# Fitting a two-helix minibinder to a polar helical surface

How do you grip a helix whose exposed side chains are mostly happy in water? Our target, a DUF1573 domain-containing protein from Bacillota, presents charges, amides and hydroxyls, with small nonpolar patches between them. A binder must compensate for the water it displaces from each polar group.

Here is the target: MTLEDFQRQVSELLLRHRSLLDVLSKHGQSSASVNRAVTKAVTECGCIELHARKQDFRSELDIEELKLKLDHHISGTLCENCRDVLKAELGKQMFYMGALANLLDIKLDDVLEEESKKCATLGIFNMT

And here is our starting binder, 64 residues long: GEREQAEAIQDFLDQEVDVLAGIVNSDKEYVEKGLMDPDTLEDSEKSLQEDKDLAESHYKKYLQ

Structure prediction before any mutation:
Amino acid sequence: MTLEDFQRQVSELLLRHRSLLDVLSKHGQSSASVNRAVTKAVTECGCIELHARKQDFRSELDIEELKLKLDHHISGTLCENCRDVLKAELGKQMFYMGALANLLDIKLDDVLEEESKKCATLGIFNMT
Amino acid sequence: GEREQAEAIQDFLDQEVDVLAGIVNSDKEYVEKGLMDPDTLEDSEKSLQEDKDLAESHYKKYLQ
């Protein structure tokens, strides 16, 4: 399935009078739902653990040396249930991102291509 | 340590509650003005309550 096919599917499935304000609200809510699913995997299930600790962000190191020293503060792996829940919430987030793009006549393929070019050009130091 | 981890998670949960509360407040205004589907507000209110419950449960379990 291409992003164009996905955007067409989203357009066909977006029910009723979903205005821009509705889509913006749902998009914001979907981000919170994704974050909540991850947090519950940590705090309620425990299949993954968070290890909050001070990281060394010494800027004089090159990016490869920084990758070796930084860690993502996580251990374990998602269990099947938490994985299924998170996948569902990510799907909703992608749905409303597609809905927003459709309302504003933005092709997600263009968005991905433009961001990929930035990664290729600027990936050595910092990306936003 | 374990206390610092709990505090970091709680700070994040409290921040998410604030974000959703802002969305609910905006949704209420838009629904009142006829600019938004009432179902959208119902969804945001439910989502806010889920985050409130999570933040409260985490606080009671790890920080109280």
């Amino acid at each position: 399935m291409t992003l164009e096919d996905f955007q067409r599917q989203v357009s066909e499935l977006l029910l009723r009078h979903r205005s821009l304000l509705d889509v913006l609200s749902k998009h914001g809510q979907s981000s919170a739902s994704v974050n909540r699913a991850v947090t519950k995997a940590v705090t309620e299930c425990g299949c993954i653990e968070l290890h909050a600790r001070k990281q060394d962000f010494r800027s004089e190191l090159d990016i490869e040396e920084l990758k070796l020293k930084l860690d993502h503060h996580i251990s374990g792996t998602l269990c099947e249930n938490c994985r299924d829940v998170l996948k569902a919430e990510l799907g909703k987030q992608m749905f409303y991102m597609g809905a927003l793009a459709n309302l504003l006549d933005i092709k997600l393929d263009d968005v991905l291509e433009e961001e990929s070019k930035k990664c290729a050009t600027l990936g050595i130091f910092n990306m936003t | 340590g374990e206390r610092e981890q709990a505090e970091a998670i709680q700070d994040f949960l409290d921040q998410e509650v604030d974000v959703l509360a802002g969305i609910v407040n905006s949704d209420k205004e838009y629904v009142e003005k006829g600019l938004m589907d009432p179902d959208t507000l119902e969804d945001s209110e439910k989502s806010l309550q889920e985050d409130k419950d999570l933040a409260e449960s985490h606080y009671k379990k790890y920080l109280q």

Every structure and outcome we discuss is computed, with no binding experiment behind it. Each variant is built on the current lead, the best design so far, and compared with it.

## 1. L20M

Variant L20M, modelled against the target, shows essentially no change in affinity. Methionine lies against target Q29 and A32 just as leucine does, so its flexible chain finds no new partner. We keep leucine.

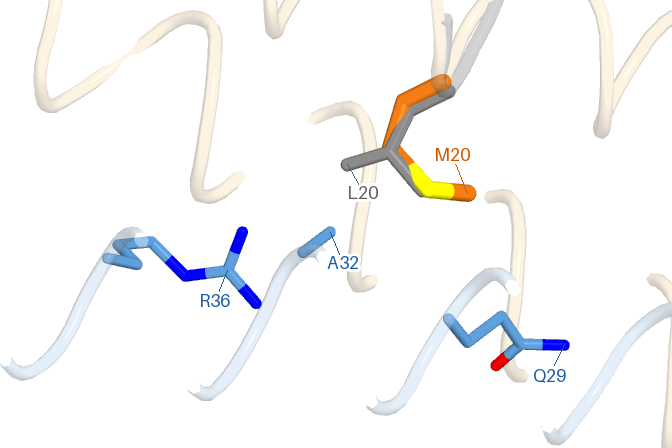
Binder change L20M, with the old side chain in gray, the new in orange, and target Q29, A32 and R36 in blue. Throughout, dashed lines are the polar contacts of just the one model drawn; the text counts only contacts that most of the models share.

## 2. Q5N

Per the model, Q5N probably enhances recognition of the target. Early in the binder's first helix, glutamine hydrogen-bonds to the backbone of target L50. Asparagine, one methylene shorter, keeps that bond, adds another to the target backbone at A52 and rests against neighbouring H51. The shorter amide seems better placed for this loop, and the variant becomes the current lead.

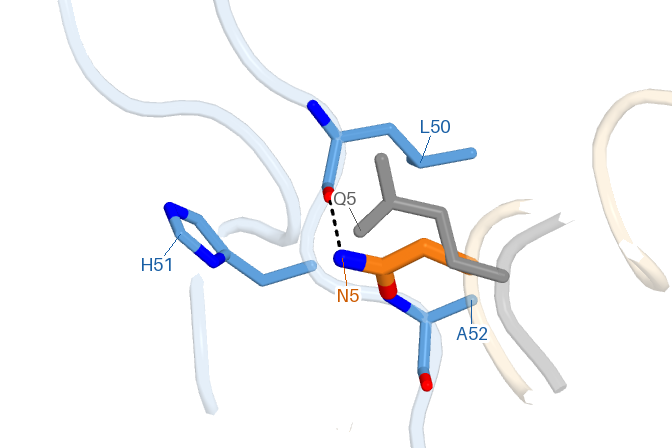
Binder change Q5N beside target L50, H51 and A52.

## 3. D27E

Should the binder carry D27E, its predicted affinity will fall sharply. Either acid hydrogen-bonds to target S25. With glutamate, however, binder E16, I23 and L35 lose their packing, despite new salt bridges from the binder to target R16. Perhaps accommodating the longer side chain displaces the first helix. Aspartate stays.

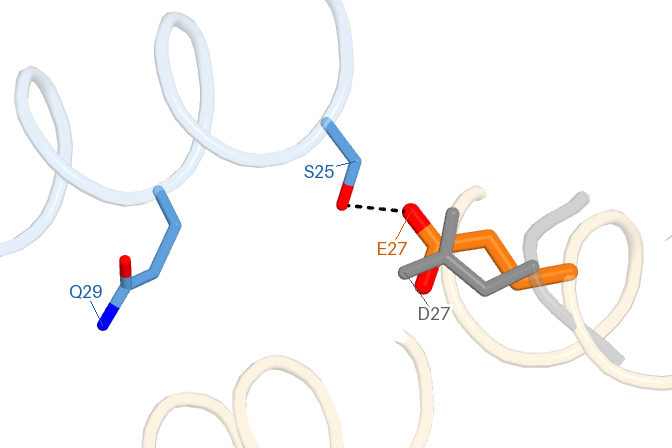
Binder change D27E with target S25 and Q29.

## 4. L13F and M36E

This variant, L13F with M36E, gives a computed loss in affinity. Phenylalanine reaches target T43 as well as T39. In the binder's loop, glutamate still meets target L21 and D22, but now sets one negative charge beside another. Repulsion is a plausible cause, although we cannot separate the two changes. Neither is kept.

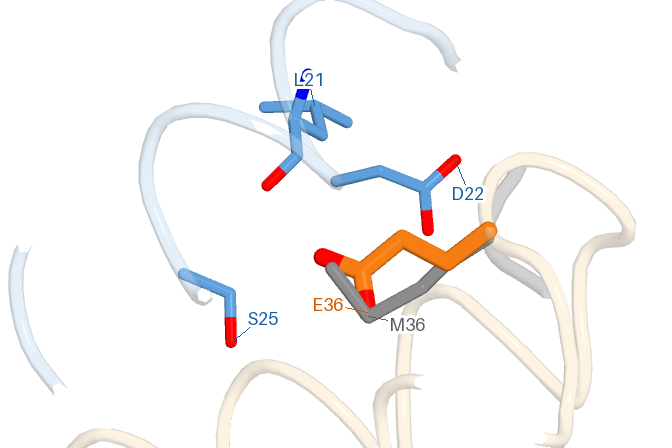
Binder change M36E near target L21, D22 and S25.

## 5. D43W and D51E

The model suggests that D43W with D51E probably impairs recognition. Both sit in the binder's second helix. Tryptophan trades a salt bridge to target K26 for packing against K26 and Q29, while glutamate keeps the bridge to target R36 but no longer lies snugly against it. Either loss could matter, and we retain both aspartates.

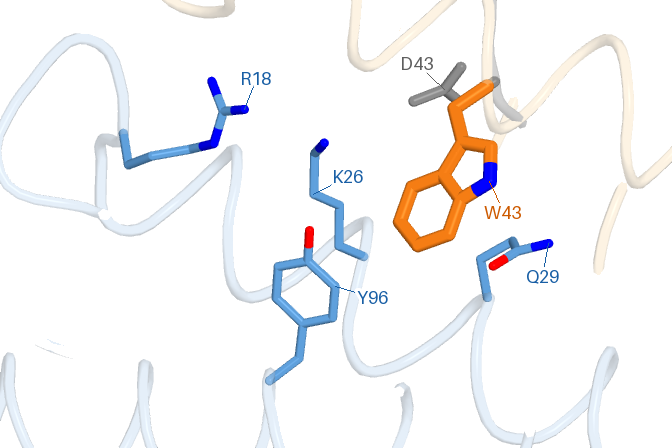
Binder change D43W among target R18, K26, Q29 and Y96.

## 6. S44D

Give the binder S44D, and its affinity is expected to fall. This second-helix serine sits against target Q29 and hydrogen-bonds to it through its own backbone. Aspartate loses that bond and makes one to target S25. A larger, charged group may be awkward in such close quarters, so the current lead stands.

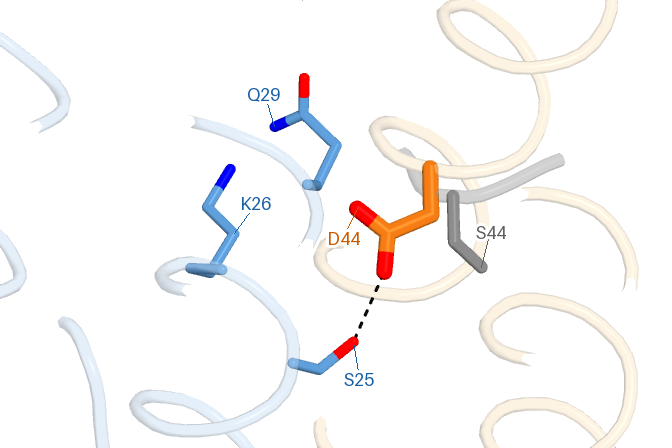
Binder change S44D facing target S25, K26 and Q29.

## 7. I23S and M36S

Pairing I23S with M36S brings a large predicted loss in affinity. Binder I23 covers target G28, whereas serine finds no lasting partner. Binder M36 leans on target L21 and D22, which serine only grazes. Removing nonpolar bulk in two places probably loosens the fit, though this variant alone cannot divide the blame. We drop both changes.

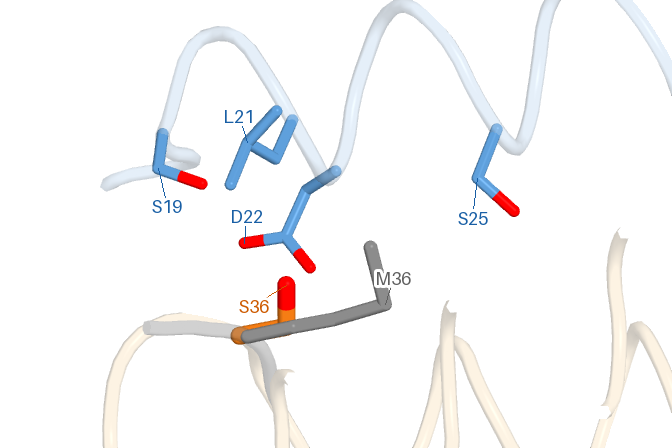
Binder change M36S with target S19, L21, D22 and S25.

## 8. I23S

Per the model, I23S alone probably impairs recognition. Again, the contact with target G28 disappears. Glycine leaves a hollow on a helix, which isoleucine can plausibly fill and serine cannot. The setback is smaller than for the pair, suggesting that M36S did additional harm there. Isoleucine remains.

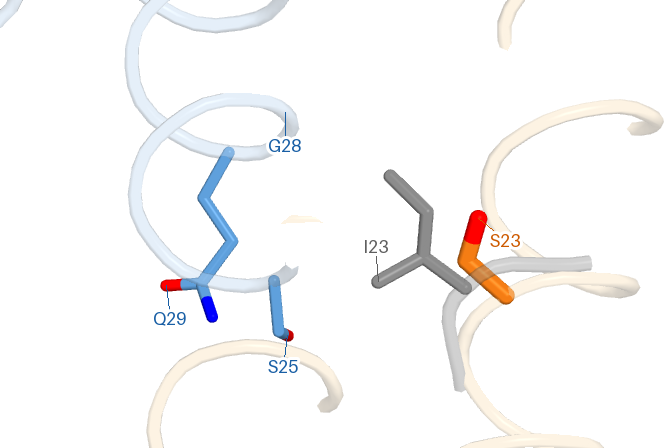
Binder change I23S opposite target S25, G28 and Q29.

## 9. S44Q

Should the binder carry S44Q, its modelled affinity will drop. Glutamine hydrogen-bonds to both the side chain and the backbone of target S25, yet, like aspartate, gives up the backbone bond to target Q29. Notice that extra hydrogen bonds need not help, perhaps because making room for them has a cost. We set this change aside.

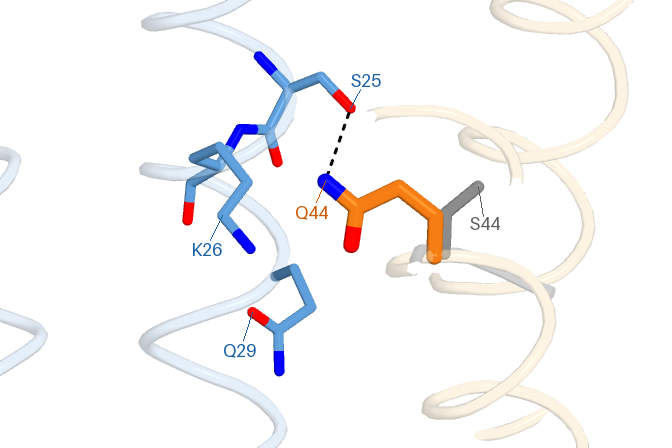
Binder change S44Q beside target S25, K26 and Q29.

## 10. N5S

Variant N5S comes out with about the same predicted affinity. Serine preserves the hydrogen bonds to the target backbone at L50 and A52 but loses contact with H51. That points to the backbone bonds as the useful feature here. With no clear gain, asparagine stays.

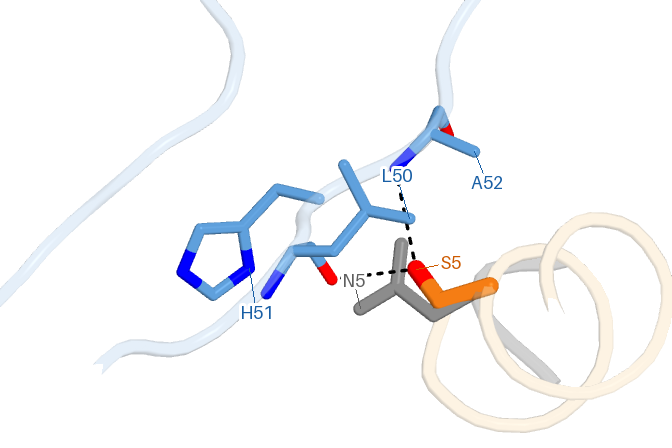
Binder change N5S alongside target L50, H51 and A52.

## 11. F12D and L35A

In the model, F12D with L35A probably weakens recognition. The binder's phenylalanine rests on target N35, while aspartate makes no persistent contact. In the binder's loop, alanine hardly reaches target L21, which leucine had covered. Both changes remove nonpolar surface, so either may be responsible, and neither goes forward.

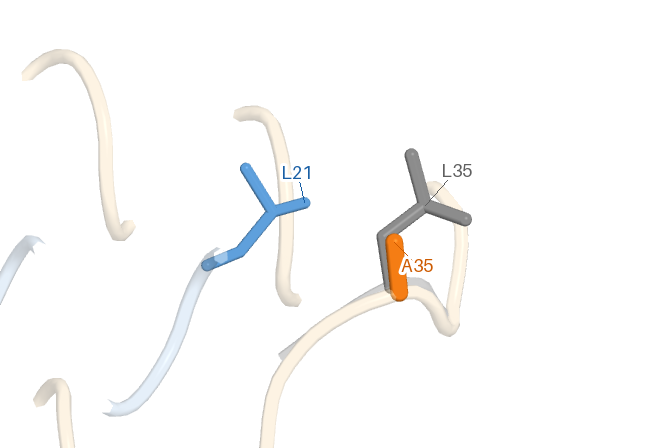
Binder change L35A next to target L21.

## 12. E7D, L20Q and S44M

With E7D, L20Q and S44M, affinity is predicted to fall. Binder position 7 has no stable contact either way, and glutamine at 20 still meets target A32. Methionine lies against target S25 and Q29 but forfeits the backbone bond, and binder E16, I23 and L35 lose packing. Crowding at 44 would fit our earlier results, though it isn't isolated here. The current lead holds.

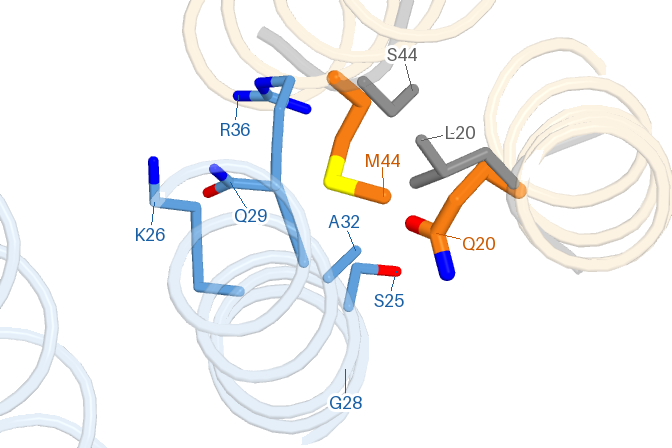
Binder changes S44M and L20Q with target S25, K26, G28, Q29, A32 and R36.

## 13. S44A and S47N

The variant combining S44A and S47N shows a computed gain in affinity. Alanine preserves both the packing and the backbone bond to target Q29. One turn along, binder S47 had bonded only to target R36, whereas asparagine links target Q29, S33 and R36. A compact residue beside a versatile amide seems to suit this polar stretch. We cannot credit either alone, and both enter the current lead.

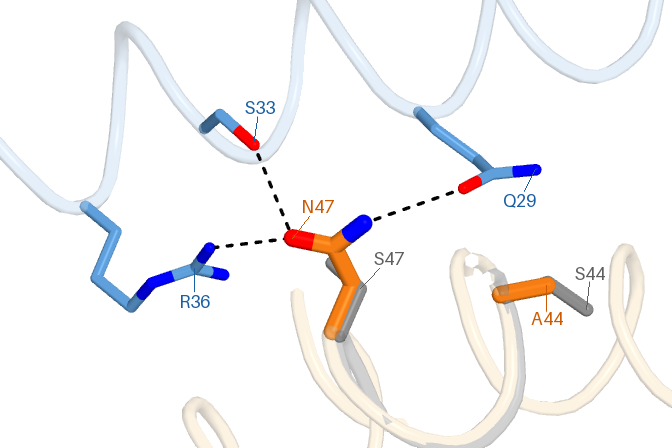
Binder changes S47N and S44A facing target Q29, S33 and R36.

## 14. L13F, L35V and L54A

Per the model, L13F, L35V and L54A together probably impair recognition severely. Phenylalanine again spans target T39 and T43, and valine contacts target L21. Binder L54 had nestled against target R36, K40 and E44, but alanine merely brushes K40. Lost packing along those long side chains is a likely contributor, although L13F has now appeared in two losing variants. We keep none of these changes.

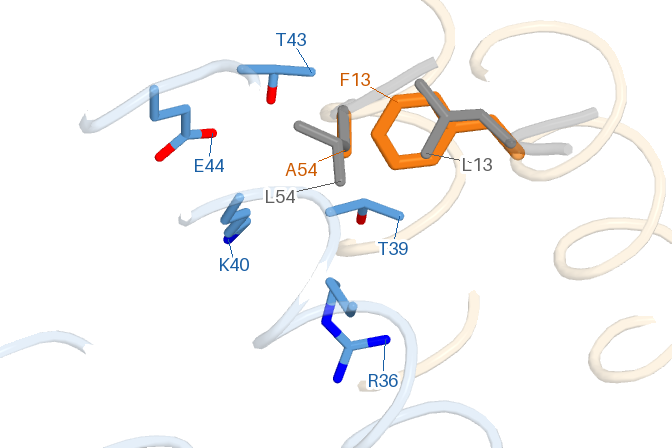
Binder changes L54A and L13F with target R36, T39, K40, T43 and E44.

## 15. D37Y

Should the binder carry D37Y, its predicted affinity will hold roughly steady. This loop residue bonds to target D22 through its backbone, which tyrosine can also do. Tyrosine additionally touches target R18 and hydrogen-bonds to the backbone of target H17. The contacts don't explain why this brings no benefit. Aspartate stays.

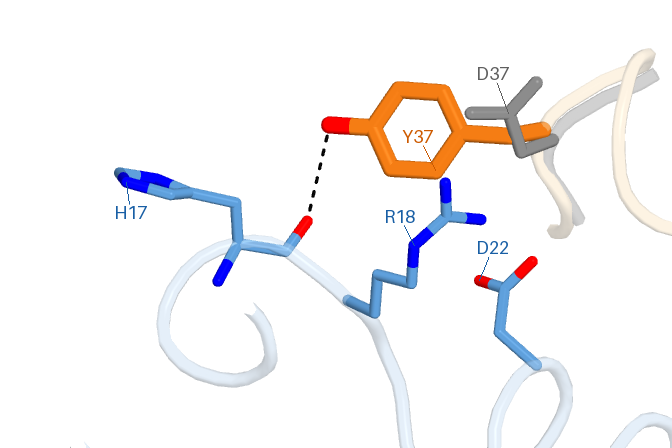
Binder change D37Y near target H17, R18 and D22.

## 16. E2P, L13I and Y30F

Combining E2P, L13I and Y30F yields a predicted gain in affinity. Binder position 2 still has no regular partner, isoleucine takes over on target T39, and phenylalanine on target L21. Elsewhere, binder L35 gains packing on target L21, and binder L54 replaces F12 against target T39. Proline may suit the start of a helix, or the nonpolar fit may improve, but the contacts single out no cause. All three changes are kept.

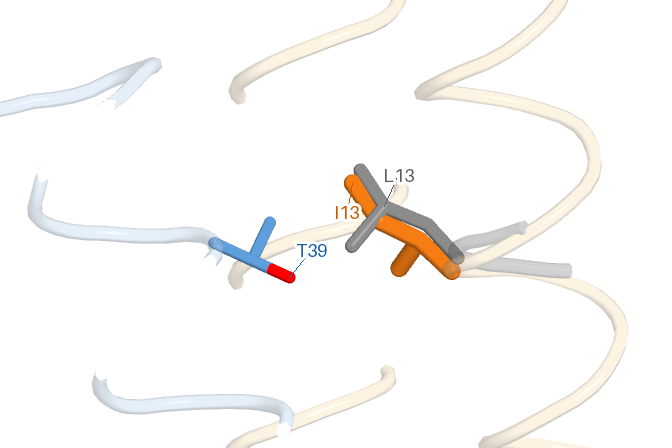
Binder change L13I against target T39.

## What this target wants

That last variant is our best overall, carrying E2P, Q5N, L13I, Y30F, S44A and S47N, and it is predicted to bind far better than the starting design.

Here is its sequence: GPRENAEAIQDFIDQEVDVLAGIVNSDKEFVEKGLMDPDTLEDAEKNLQEDKDLAESHYKKYLQ

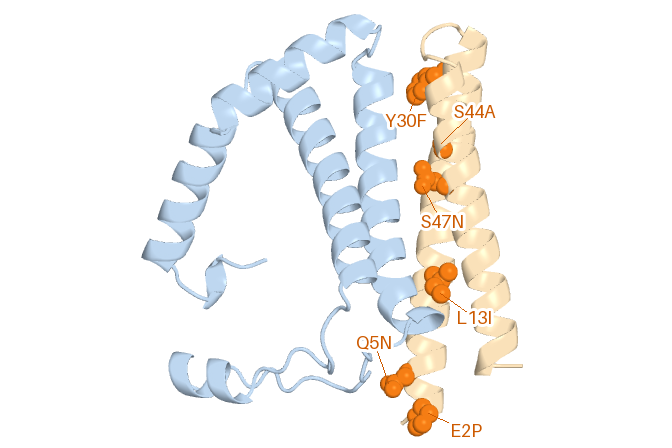
The final complex, with the target in pale blue, the binder in pale orange and side chains that differ from the start as orange spheres.

So what do the predictions favor? First, they favor substantial nonpolar side chains along the target helix. Binder F30, L35 and M36 gather around target L21, binder I23 covers target G28, and binder F12, I13 and L54 cover the target from N35 to K40. Of these, only I23 is tested alone.

Second, they favor polar groups of suitable reach: asparagine or serine at binder position 5 for the target's loop backbone, and aspartate over glutamate at 27 for target S25. The pairing of binder A44 and N47 suits the surface around target Q29. The best design also retains complementary charges, with binder D43 facing target K26, and binder E50 and D51 facing target R36.

Finally, the predictions argue against enlarging binder position 44, shrinking the nonpolar contacts and, more tentatively, placing an acid beside target D22. They favor side chains that fit the available space and leave the surrounding contacts in place.